The target is a phosphatidylethanolamine-binding protein from fungi of the family Lichtheimiaceae, possibly a single domain of it. The site combines its N-terminal segment with a neighboring surface of strands and loops, where hydrophobic side chains lie among acidic ones.

Target sequence: MPLLTSEMNIELALKKAHIIPKFIPENFSSTTLLEIKYANDQDVALGNELNLQDTINPPDIFFLPADESEFYTLMLIDPDAPSAQDNHYSPFRHWIVTDIPGSSSQINGNTSNQLSSYYKPSPPKGTGFHRYIFFLYKQKGGKLDINNTSIPESRAKFDFQQFAKDNQLTLVGVNFFKASS

Starting sequence of the 72-residue helical minibinder: MTIEELTEYFIGDEEAMDRFVSRFAPEEEAEQARALFRRYKRTGKAVDRRYLRLLLKHLLKIYYDAYMEENR

Predicted starting complex, target first:
């Protein structure tokens, strides 16, 4: 018999990658599975290495919502820009999609409400592995108020945790991969 | 059988799927799998198949070694 539950499996991967506790609280419990498929059958699988050539275009993302009546926000963040040991451009904002209906839980490059368009992973040569972390949030109180929601034009130093707090987003799912050039 | 092949096998065989989730998965997730299977069986929609596949693949990633050991 395996010793792990689904929650423990995800938590251990996040701790091994040092995503818990730095970006996610230690008591986080995933309630939403997040399937992420890049080109050439390259699935994101809790910290596996992907080839950059397969990440040029947005992935096909599918999630199993706990509540189909809610709306969701997806973010893609690199905390290792330009490198893990010198991350002065971090957190780097690669993608933000808002107002994803739980009743239509698929996300791709054609999805509406892309607050920040997909910017392909582009780790500089010689900087080692970068973690590319997908955060899925549940929106509290329905759709975001786009008239009062703005983000800086620059993708660097994007405080995604403060953005989530300001918009009352609750983290429900996480997946991630690593890539280097 | 690989995890992918076993996932497809379970999607096609409700009794086999139910034996797997009943034996290895926590009750809440076992009930979720049964509900997704019933939904897919009722609707025949590709999206419902994909929900079921996602949950089953996830459970197999956790319990595959134990399942294969027990079912040699």
């Amino acid at each position: 018999m395996p010793l792990l539950t689904s929650e423990m499996n995800i938590e251990l991967a996040l701790k091994k990658a040092h995503i818990i506790p730095k970006f996610i609280p230690e008591n986080f419990s995933s309630t939403t599975l997040l399937e992420i498929k890049y080109a050439n059958d390259q699935d994101v699988a809790l910290g596996n290495e992907l080839n950059l050539q397969d990440t040029i275009n947005p992935p096909d993302i599918f999630f199993l919502p706990a509540d189909e009546s809610e709306f969701y926000t997806l973010m893609l963040i690199d905390p290792d820009a330009p490198s893990a040991q010198d991350n002065h451009y971090s957190p780097f904002r690669h993608w933000i999609v808002t107002d994803i209906p739980g009743s239509s839980s698929q996300i791709n490059g054609n999805t509406s409400n892309q607050l920040s368009s997909y910017y392909k992973p582009s780790p500089p040569k010689g900087t080692g592995f970068h973690r590319y972390i997908f955060f899925l949030y549940k929106q509290k109180g329905g759709k975001l108020d786009i008239n009062n929601t703005s983000i800086p034009e620059s993708r660097a130093k994007f405080d995604f945790q403060q953005f989530a707090k300001d918009n009352q987003l609750t983290l429900v799912g996480v997946n991630f991969f690593k890539a280097s050039s | 059988m690989t995890i992918e092949e076993l996932t497809e096998y379970f999607i096609g065989d409700e009794e086999a799927m139910d034996r797997f989730v009943s034996r290895f998965a926590p009750e809440e997730e076992a009930e979720q799998a049964r509900a997704l299977f019933r939904r897919y069986k009722r609707t025949g929609k590709a999206v419902d198949r994909r929900y079921l596949r996602l949950l089953l693949k996830h459970l197999l990633k956790i319990y595959y070694d134990a399942y294969m050991e027990e079912n040699r």

The binder's helices 3 and 4 meet a patch formed by the target's Leu33, Phe62, Phe63 and Leu64, bordered by Glu35, Asp60 and Glu68. The later turns of helix 4 reach the target's N-terminal segment. Every structure and effect on binding described here comes from computation, not experiment. Each variant is built on and compared with the baseline, the best design up to that point.

## Variant 1: position 58

His58 to Ser: a far worse binder, by prediction. On helix 4, the histidine hydrogen-bonds to the target's Ser6 and rests against Ser6, Ile10 and Leu33. With serine, no reliable complex emerges. Serine can still form hydrogen bonds, but it is probably too short to span this part of the site. His58 stays.

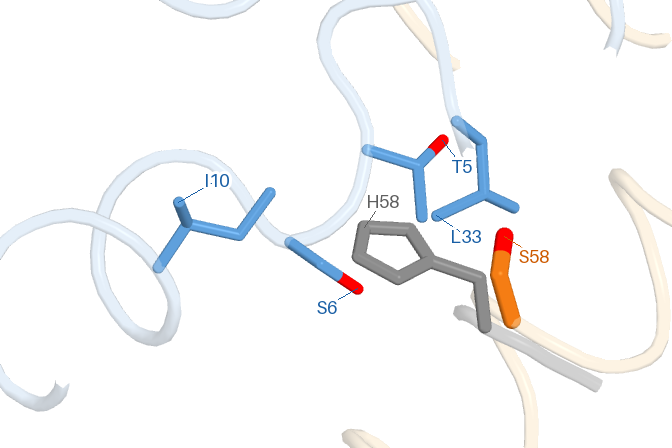
His58 to Ser near the target's Ser6, Ile10 and Leu33, with the old side chain gray, the new one orange and target residues blue. Dashes in these pictures mark polar contacts in a single prediction; only those that persist from model to model count as bonds in the text.

## Variant 2: position 39

The change modeled here is Arg39 to Met, and it appears to impair binding severely. The arginine, on helix 3, forms a salt bridge with the target's Glu68, and the variant cannot be placed with confidence. Methionine offers length without charge, which suggests that the ion pair matters. The mutation is discarded.

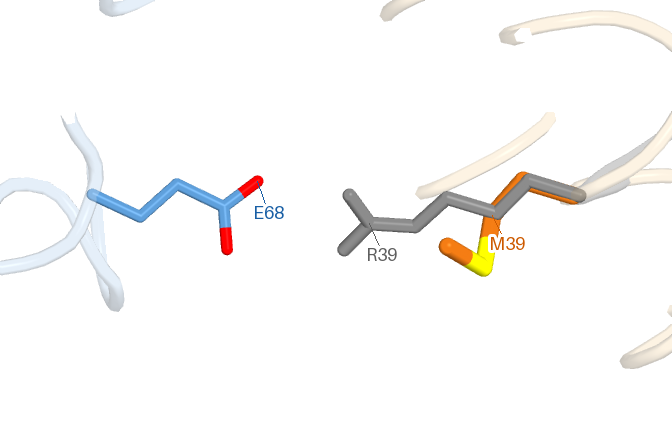
Arg39 to Met, overlaid on the earlier pose beside the target's Glu68.

## Variant 3: position 62

Under Ile62 to Gln, predicted binding is much worse. The isoleucine, on helix 4, nestles against the target's Leu4, Ser6 and Asn9. Glutamine leaves the binding mode uncertain. Although these neighbors are partly polar, they seem to suit a branched hydrocarbon better than a flexible amide. Ile62 is retained.

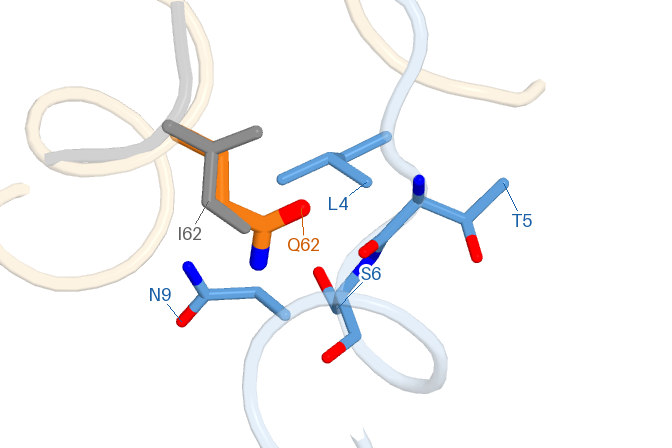
Ile62 to Gln, overlaid on the earlier pose near the target's Leu4, Ser6 and Asn9.

## Variant 4: positions 47, 50, 54 and 63

Together, Val47 to Phe, Arg50 to Phe, Leu54 to Val and Tyr63 to Glu are computed to be strongly affinity-reducing. All lie on helix 4. Val47, Arg50 and Leu54 converge on the target's Phe62, with Arg50 also pairing with Glu35 and Asp60, and Leu54 touching Leu33, Glu35 and Phe63. The binder's Tyr63 meets the target's Pro2 and hydrogen-bonds to the Leu4 backbone.

No dependable pose remains. Lost charge and altered packing are both plausible causes, but no single mutation can be blamed. None is kept.

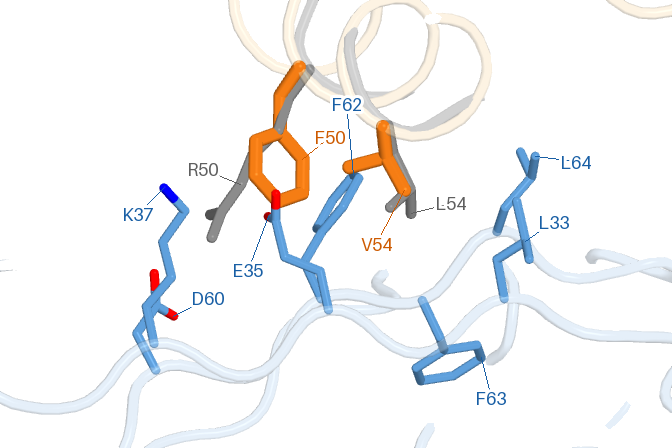
Arg50 to Phe and Leu54 to Val, overlaid on the earlier pose near the target's Leu33, Glu35, Asp60 and Phe62.

## Variant 5: position 29

If Glu29 is changed to Ser, the binder is expected to bind more strongly. The glutamate, on helix 3, hydrogen-bonds to the target's Ser6, whereas serine makes no persistent contact. Elsewhere, the binder's Arg53 and Lys57 lose salt bridges to the target's Glu35 and Asp43, while Arg53 escapes the like charge of Lys37.

These contacts do not readily explain the gain, though removing a negative charge near the target's Glu7 may help. This variant becomes the baseline.

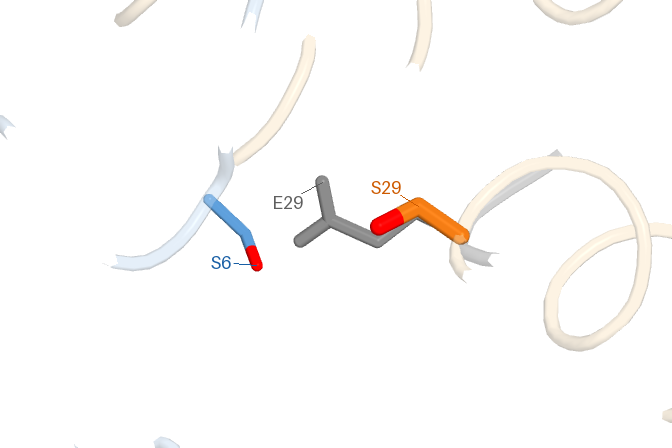
Glu29 to Ser beside the target's Ser6.

## Variant 6: position 32

Engineered into the baseline, the Gln32 to Arg mutation tightens predicted binding. From helix 3, glutamine only grazes the target's Leu64, while arginine lies against it. Arginine's long aliphatic stem probably covers the leucine while leaving its charged tip free for water or polar groups. Arg32 joins Ser29 in the baseline.

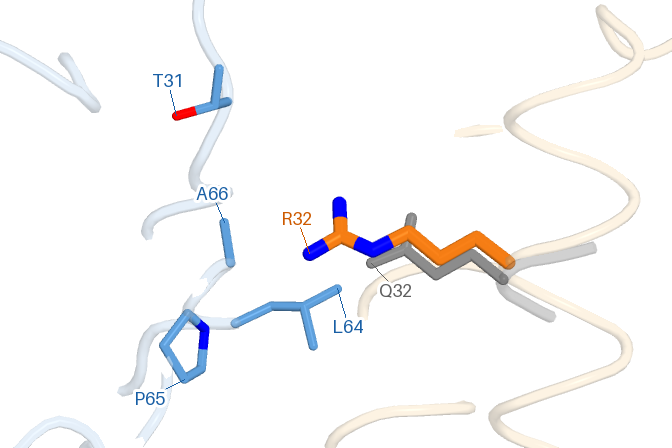
Gln32 to Arg near the target's Leu64, Pro65 and Ala66.

## Variant 7: positions 36, 39, 50 and 62

Leu36 to Gln, Arg39 to Gln, Arg50 to Val and Ile62 to Tyr: a much poorer binder in the model. On helix 3, Leu36 covers the target's Leu64 and Arg39 pairs with Glu68. On helix 4, Arg50 engages the target's Glu35 and Phe62, and Ile62 meets Leu4, Glu7 and Asn9.

The variant finds no convincing placement. It removes charge and changes hydrophobic packing at once, so the causes cannot be separated. The baseline stands.

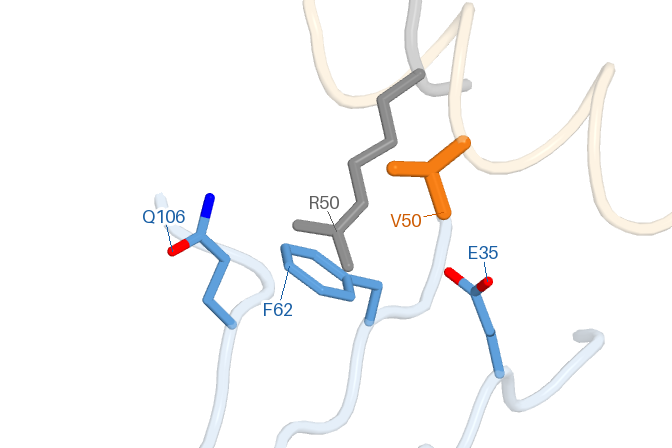
Arg50 to Val near the target's Glu35, Phe62 and Gln106.

## Variant 8: position 55

Modeling Leu55 to Val indicates a large loss of binding. Either side chain, on helix 4, only brushes the target's Leu33 and Leu64. The differences lie elsewhere: the binder's Arg32 leaves Leu64, Pro26 gains contact with the target's Thr5, and His58 and Ile62 meet Ser6.

The effect may therefore be indirect. Valine is shorter and less favorable in a helix, and it could alter how the binder presents its other side chains. Leu55 stays.

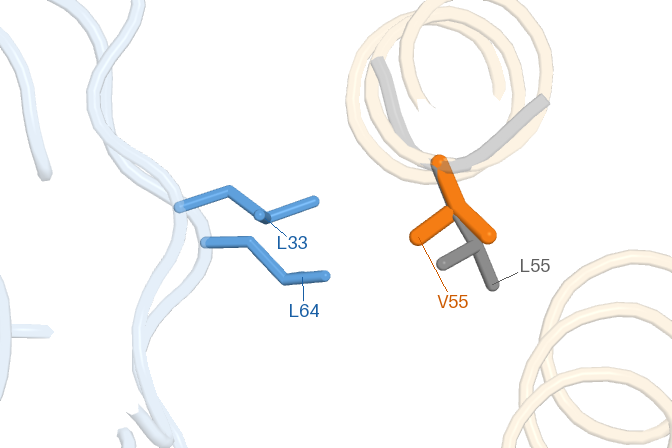
Leu55 to Val near the target's Leu33 and Leu64.

## Variant 9: positions 24, 54, 59 and 62

With Phe24 to Met, Leu54 to Met, Leu59 to Arg and Ile62 to Val, computed binding is far worse. The pose shifts. On helix 2, Met24 loses the phenylalanine's contact with the target's Met1 and the backbone hydrogen bond to Leu4.

On helix 4, Met54 keeps the leucine's partners and adds the target's Leu64, but Arg59 loses contact with Glu7. Val62 exchanges packing against the target's Leu4, Glu7 and Asn9 for a backbone hydrogen bond to Thr5. A looser hold on the N-terminal segment may explain the result, though no mutation is isolated. The set is dropped.

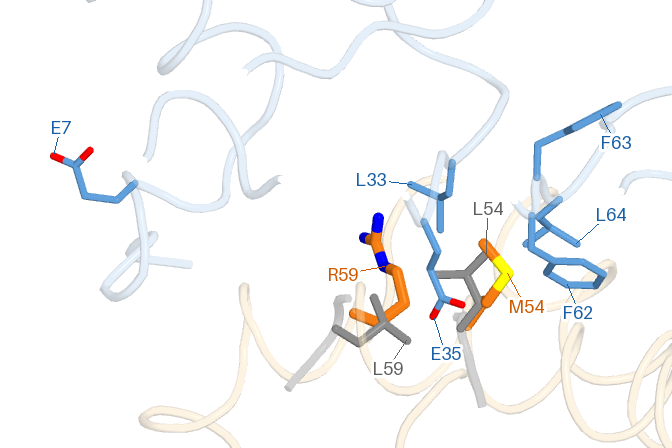
Leu54 to Met and Leu59 to Arg near the target's Glu7, Leu33, Phe62 and Leu64.

## Variant 10: position 50

Arg50 to Trp is predicted to be sharply affinity-reducing. This helix 4 arginine both pairs with the target's Glu35 and lies against Phe62. Tryptophan could in principle cover the ring, but it cannot supply the charge, and no credible complex is found. The position appears to need both features, consistent with the earlier combinations containing phenylalanine or valine here. Arg50 remains.

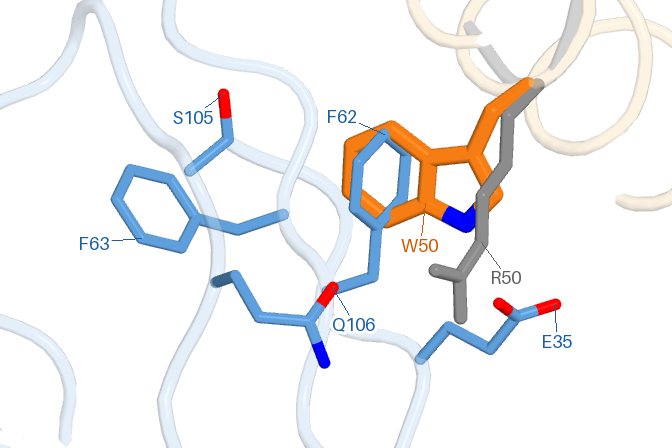
Arg50 to Trp, overlaid on the earlier pose near the target's Glu35 and Phe62.

## Variant 11: position 51

If Tyr51 is replaced by Ala, the binder is predicted to bind about as strongly. The tyrosine, on helix 4, touches the target's Phe62, Leu64, Pro65 and Ser105, and hydrogen-bonds to that serine. Alanine keeps only Phe62. Meanwhile, the binder's Ile62 gains the target's Ser6, and Tyr63 loses Met1.

A well-connected side chain can evidently contribute little overall, perhaps because burying its hydroxyl offsets the benefit. The baseline keeps Tyr51.

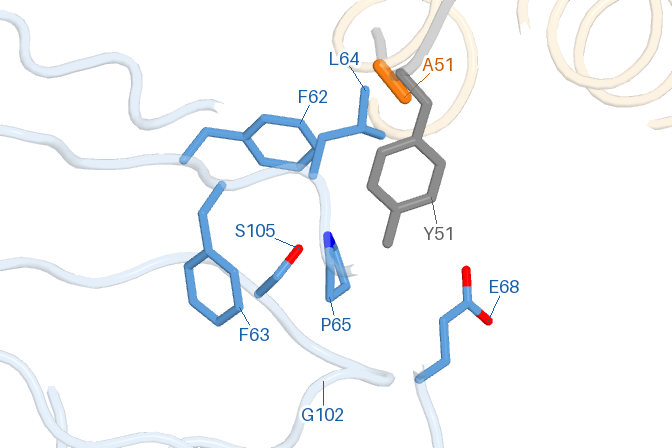
Tyr51 to Ala near the target's Phe62, Leu64, Pro65 and Ser105.

## Variant 12: position 58

Introduced into the baseline, His58 to Glu greatly loosens modeled binding. Here the helix 4 histidine hydrogen-bonds to the target's Glu7 and touches Ile10 and Leu33. Glutamate retains only Leu33, and the binder's other contacts along the N-terminal segment rearrange.

The carboxylate may be repelled by Glu7. Since neutral serine also fares badly, the ring's shape and reach probably matter too. His58 is retained.

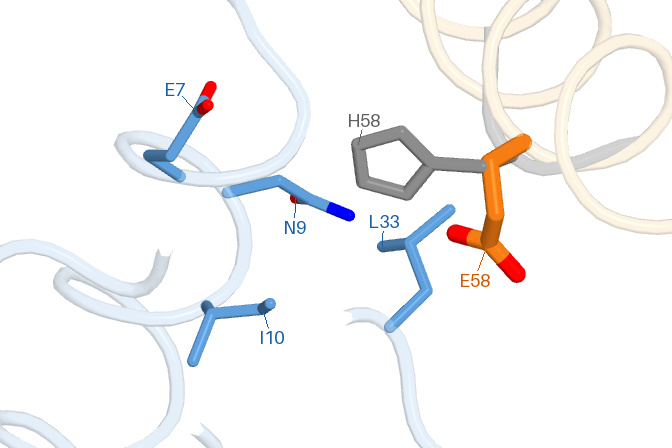
His58 to Glu near the target's Glu7, Ile10 and Leu33.

## Variant 13: position 62

Ile62 to Glu: a far weaker binder, as computed. Isoleucine's packing from helix 4 against the target's Leu4, Glu7 and Asn9 gives way to contact with Thr5 and a hydrogen bond to Asn9. The pose moves, bringing the binder's Leu55 onto the target's Leu64 but separating Pro26 from Leu4, Tyr51 from Pro65 and Tyr63 from Met1.

As with glutamine, a polar group seems a poor substitute for isoleucine's nonpolar surface. The mutation is set aside.

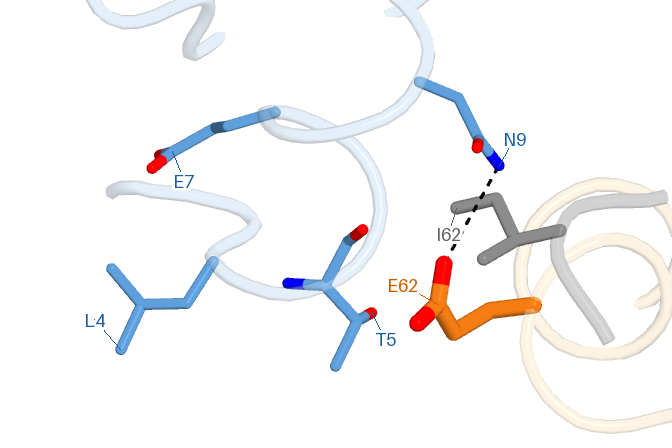
Ile62 to Glu near the target's Leu4, Thr5, Glu7 and Asn9.

## Variant 14: positions 23, 24, 51 and 67

This model combines Arg23 to Asp, Phe24 to Trp, Tyr51 to Leu and Tyr67 to Phe, and binding appears greatly impaired. On helix 2, Arg23 skims the target's Leu3, while Phe24 touches Met1 and shares a backbone hydrogen bond with Leu4. On helix 4, Tyr67 also meets the target's Met1, and Tyr51 lies by Phe62 and Leu64.

The variant's position on the target is unresolved. Because alanine is tolerated at 51, losing that tyrosine is unlikely to be the whole explanation. None of these mutations is adopted.

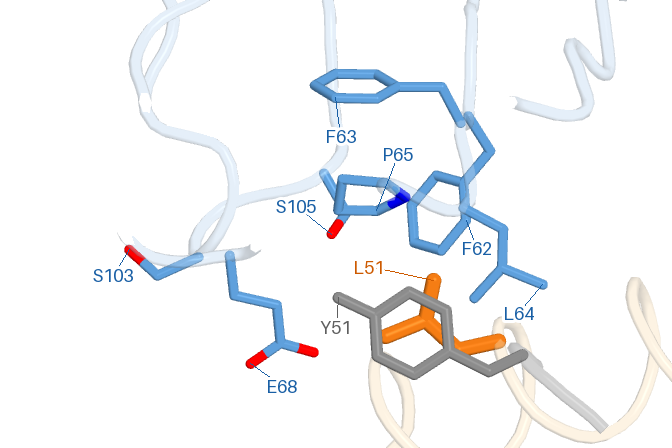
Tyr51 to Leu near the target's Phe62, Leu64, Pro65 and Ser105.

## Variant 15: position 32

Under Arg32 to Glu, expected binding is much worse. The helix 3 side chain withdraws to a marginal contact with the target's Leu64, although the binder's Tyr63 gains Leu4. Like the original glutamine, glutamate seems too short to cover Leu64, and its charge may be an added liability on this acidic face. Arg32 stays.

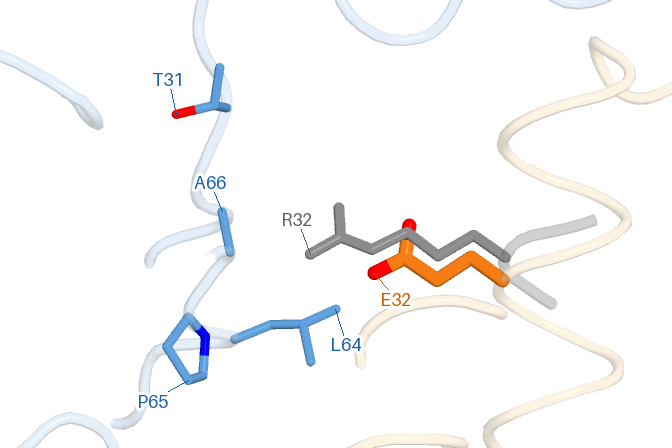
Arg32 to Glu near the target's Leu64, Pro65 and Ala66.

## Variant 16: position 47

Val47 to Ile is computed to be affinity-enhancing. On helix 4, isoleucine preserves valine's contact with the target's Phe62 and also reaches Ser104. The extra carbon probably fills space at the edge of the patch without disturbing the existing fit. Ile47 enters the baseline.

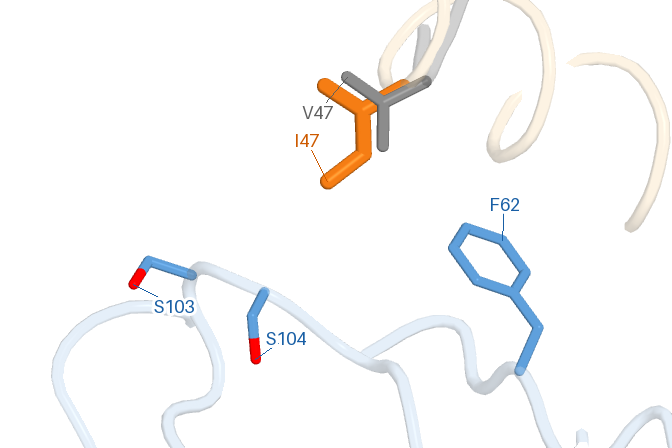
Val47 to Ile near the target's Phe62 and Ser104.

## Variant 17: positions 9, 51, 63 and 66

Given Tyr9 to Arg, Tyr51 to Arg, Tyr63 to Ala and Ala66 to Glu, the binder is predicted to bind more strongly. Position 9, on helix 1, has no lasting target contact before or after. On helix 4, Arg51 keeps the target's Phe62 and Leu64, gives up Pro65 and Ser105, and adds a salt bridge to Glu68 and a hydrogen bond to the Ser103 backbone.

Further along, Ala63 loses the target's Met1 and only grazes Thr5, Glu66 makes a new contact with Thr5, and Ile62 leaves Leu4. Arg51 suits its mixed hydrophobic and acidic surroundings, but the gain can be assigned only to the group. All four mutations are carried forward.

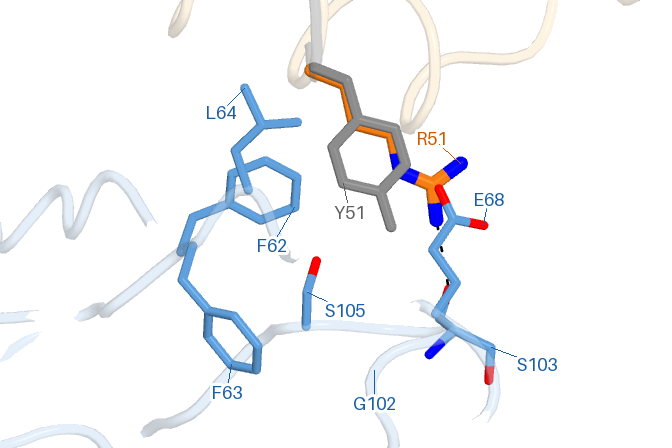
Tyr51 to Arg near the target's Phe62, Leu64, Glu68 and Ser103.

## The resulting design

Variant 17 is the best overall, with a confidently modeled interface and far better predicted binding than the start. It carries Arg9, Ser29, Arg32, Ile47, Arg51, Ala63 and Glu66.

Final sequence: MTIEELTERFIGDEEAMDRFVSRFAPEESAERARALFRRYKRTGKAIDRRRLRLLLKHLLKIAYDEYMEENR

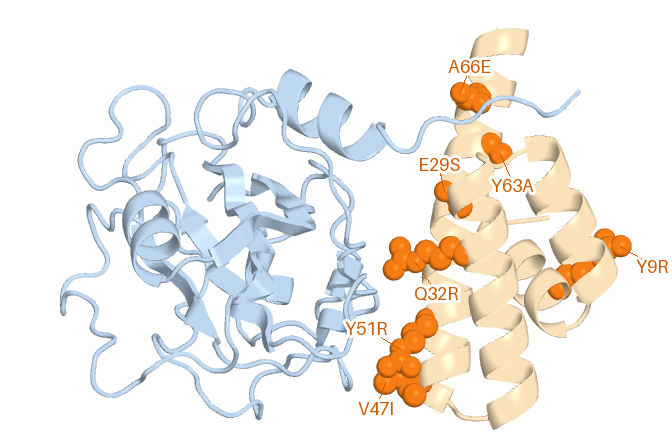
The final complex, with the target pale blue, the binder pale orange and side chains that differ from the start as orange spheres.

## What the target asks of a binder

The predictions favor hydrophobic coverage of the target's Leu33, Phe62, Phe63 and Leu64, supplied by the binder's Leu36, Ile47, Leu54 and Leu55. Around this patch they favor arginines. Arg50 pairs with the target's Glu35 and Asp60, and Arg39 with Glu68. Arg32 covers the target's Leu64 and, in the final model, hydrogen-bonds to the backbone of Leu64 and Pro65. Arg51 also reaches Glu68, although position 51 tolerates alanine.

Toward the target's N-terminal segment, the models prefer histidine at binder position 58 and isoleucine at 62. Serine is preferred to glutamate at 29, where it ends up hydrogen-bonded to the target's Glu7. The binder's Phe24 and Glu66 also meet this segment, though neither is tested alone.

The predictions argue against removing the charge at 39 or 50, placing glutamate at 32 or 58, shrinking 55 or 58, and making 62 polar.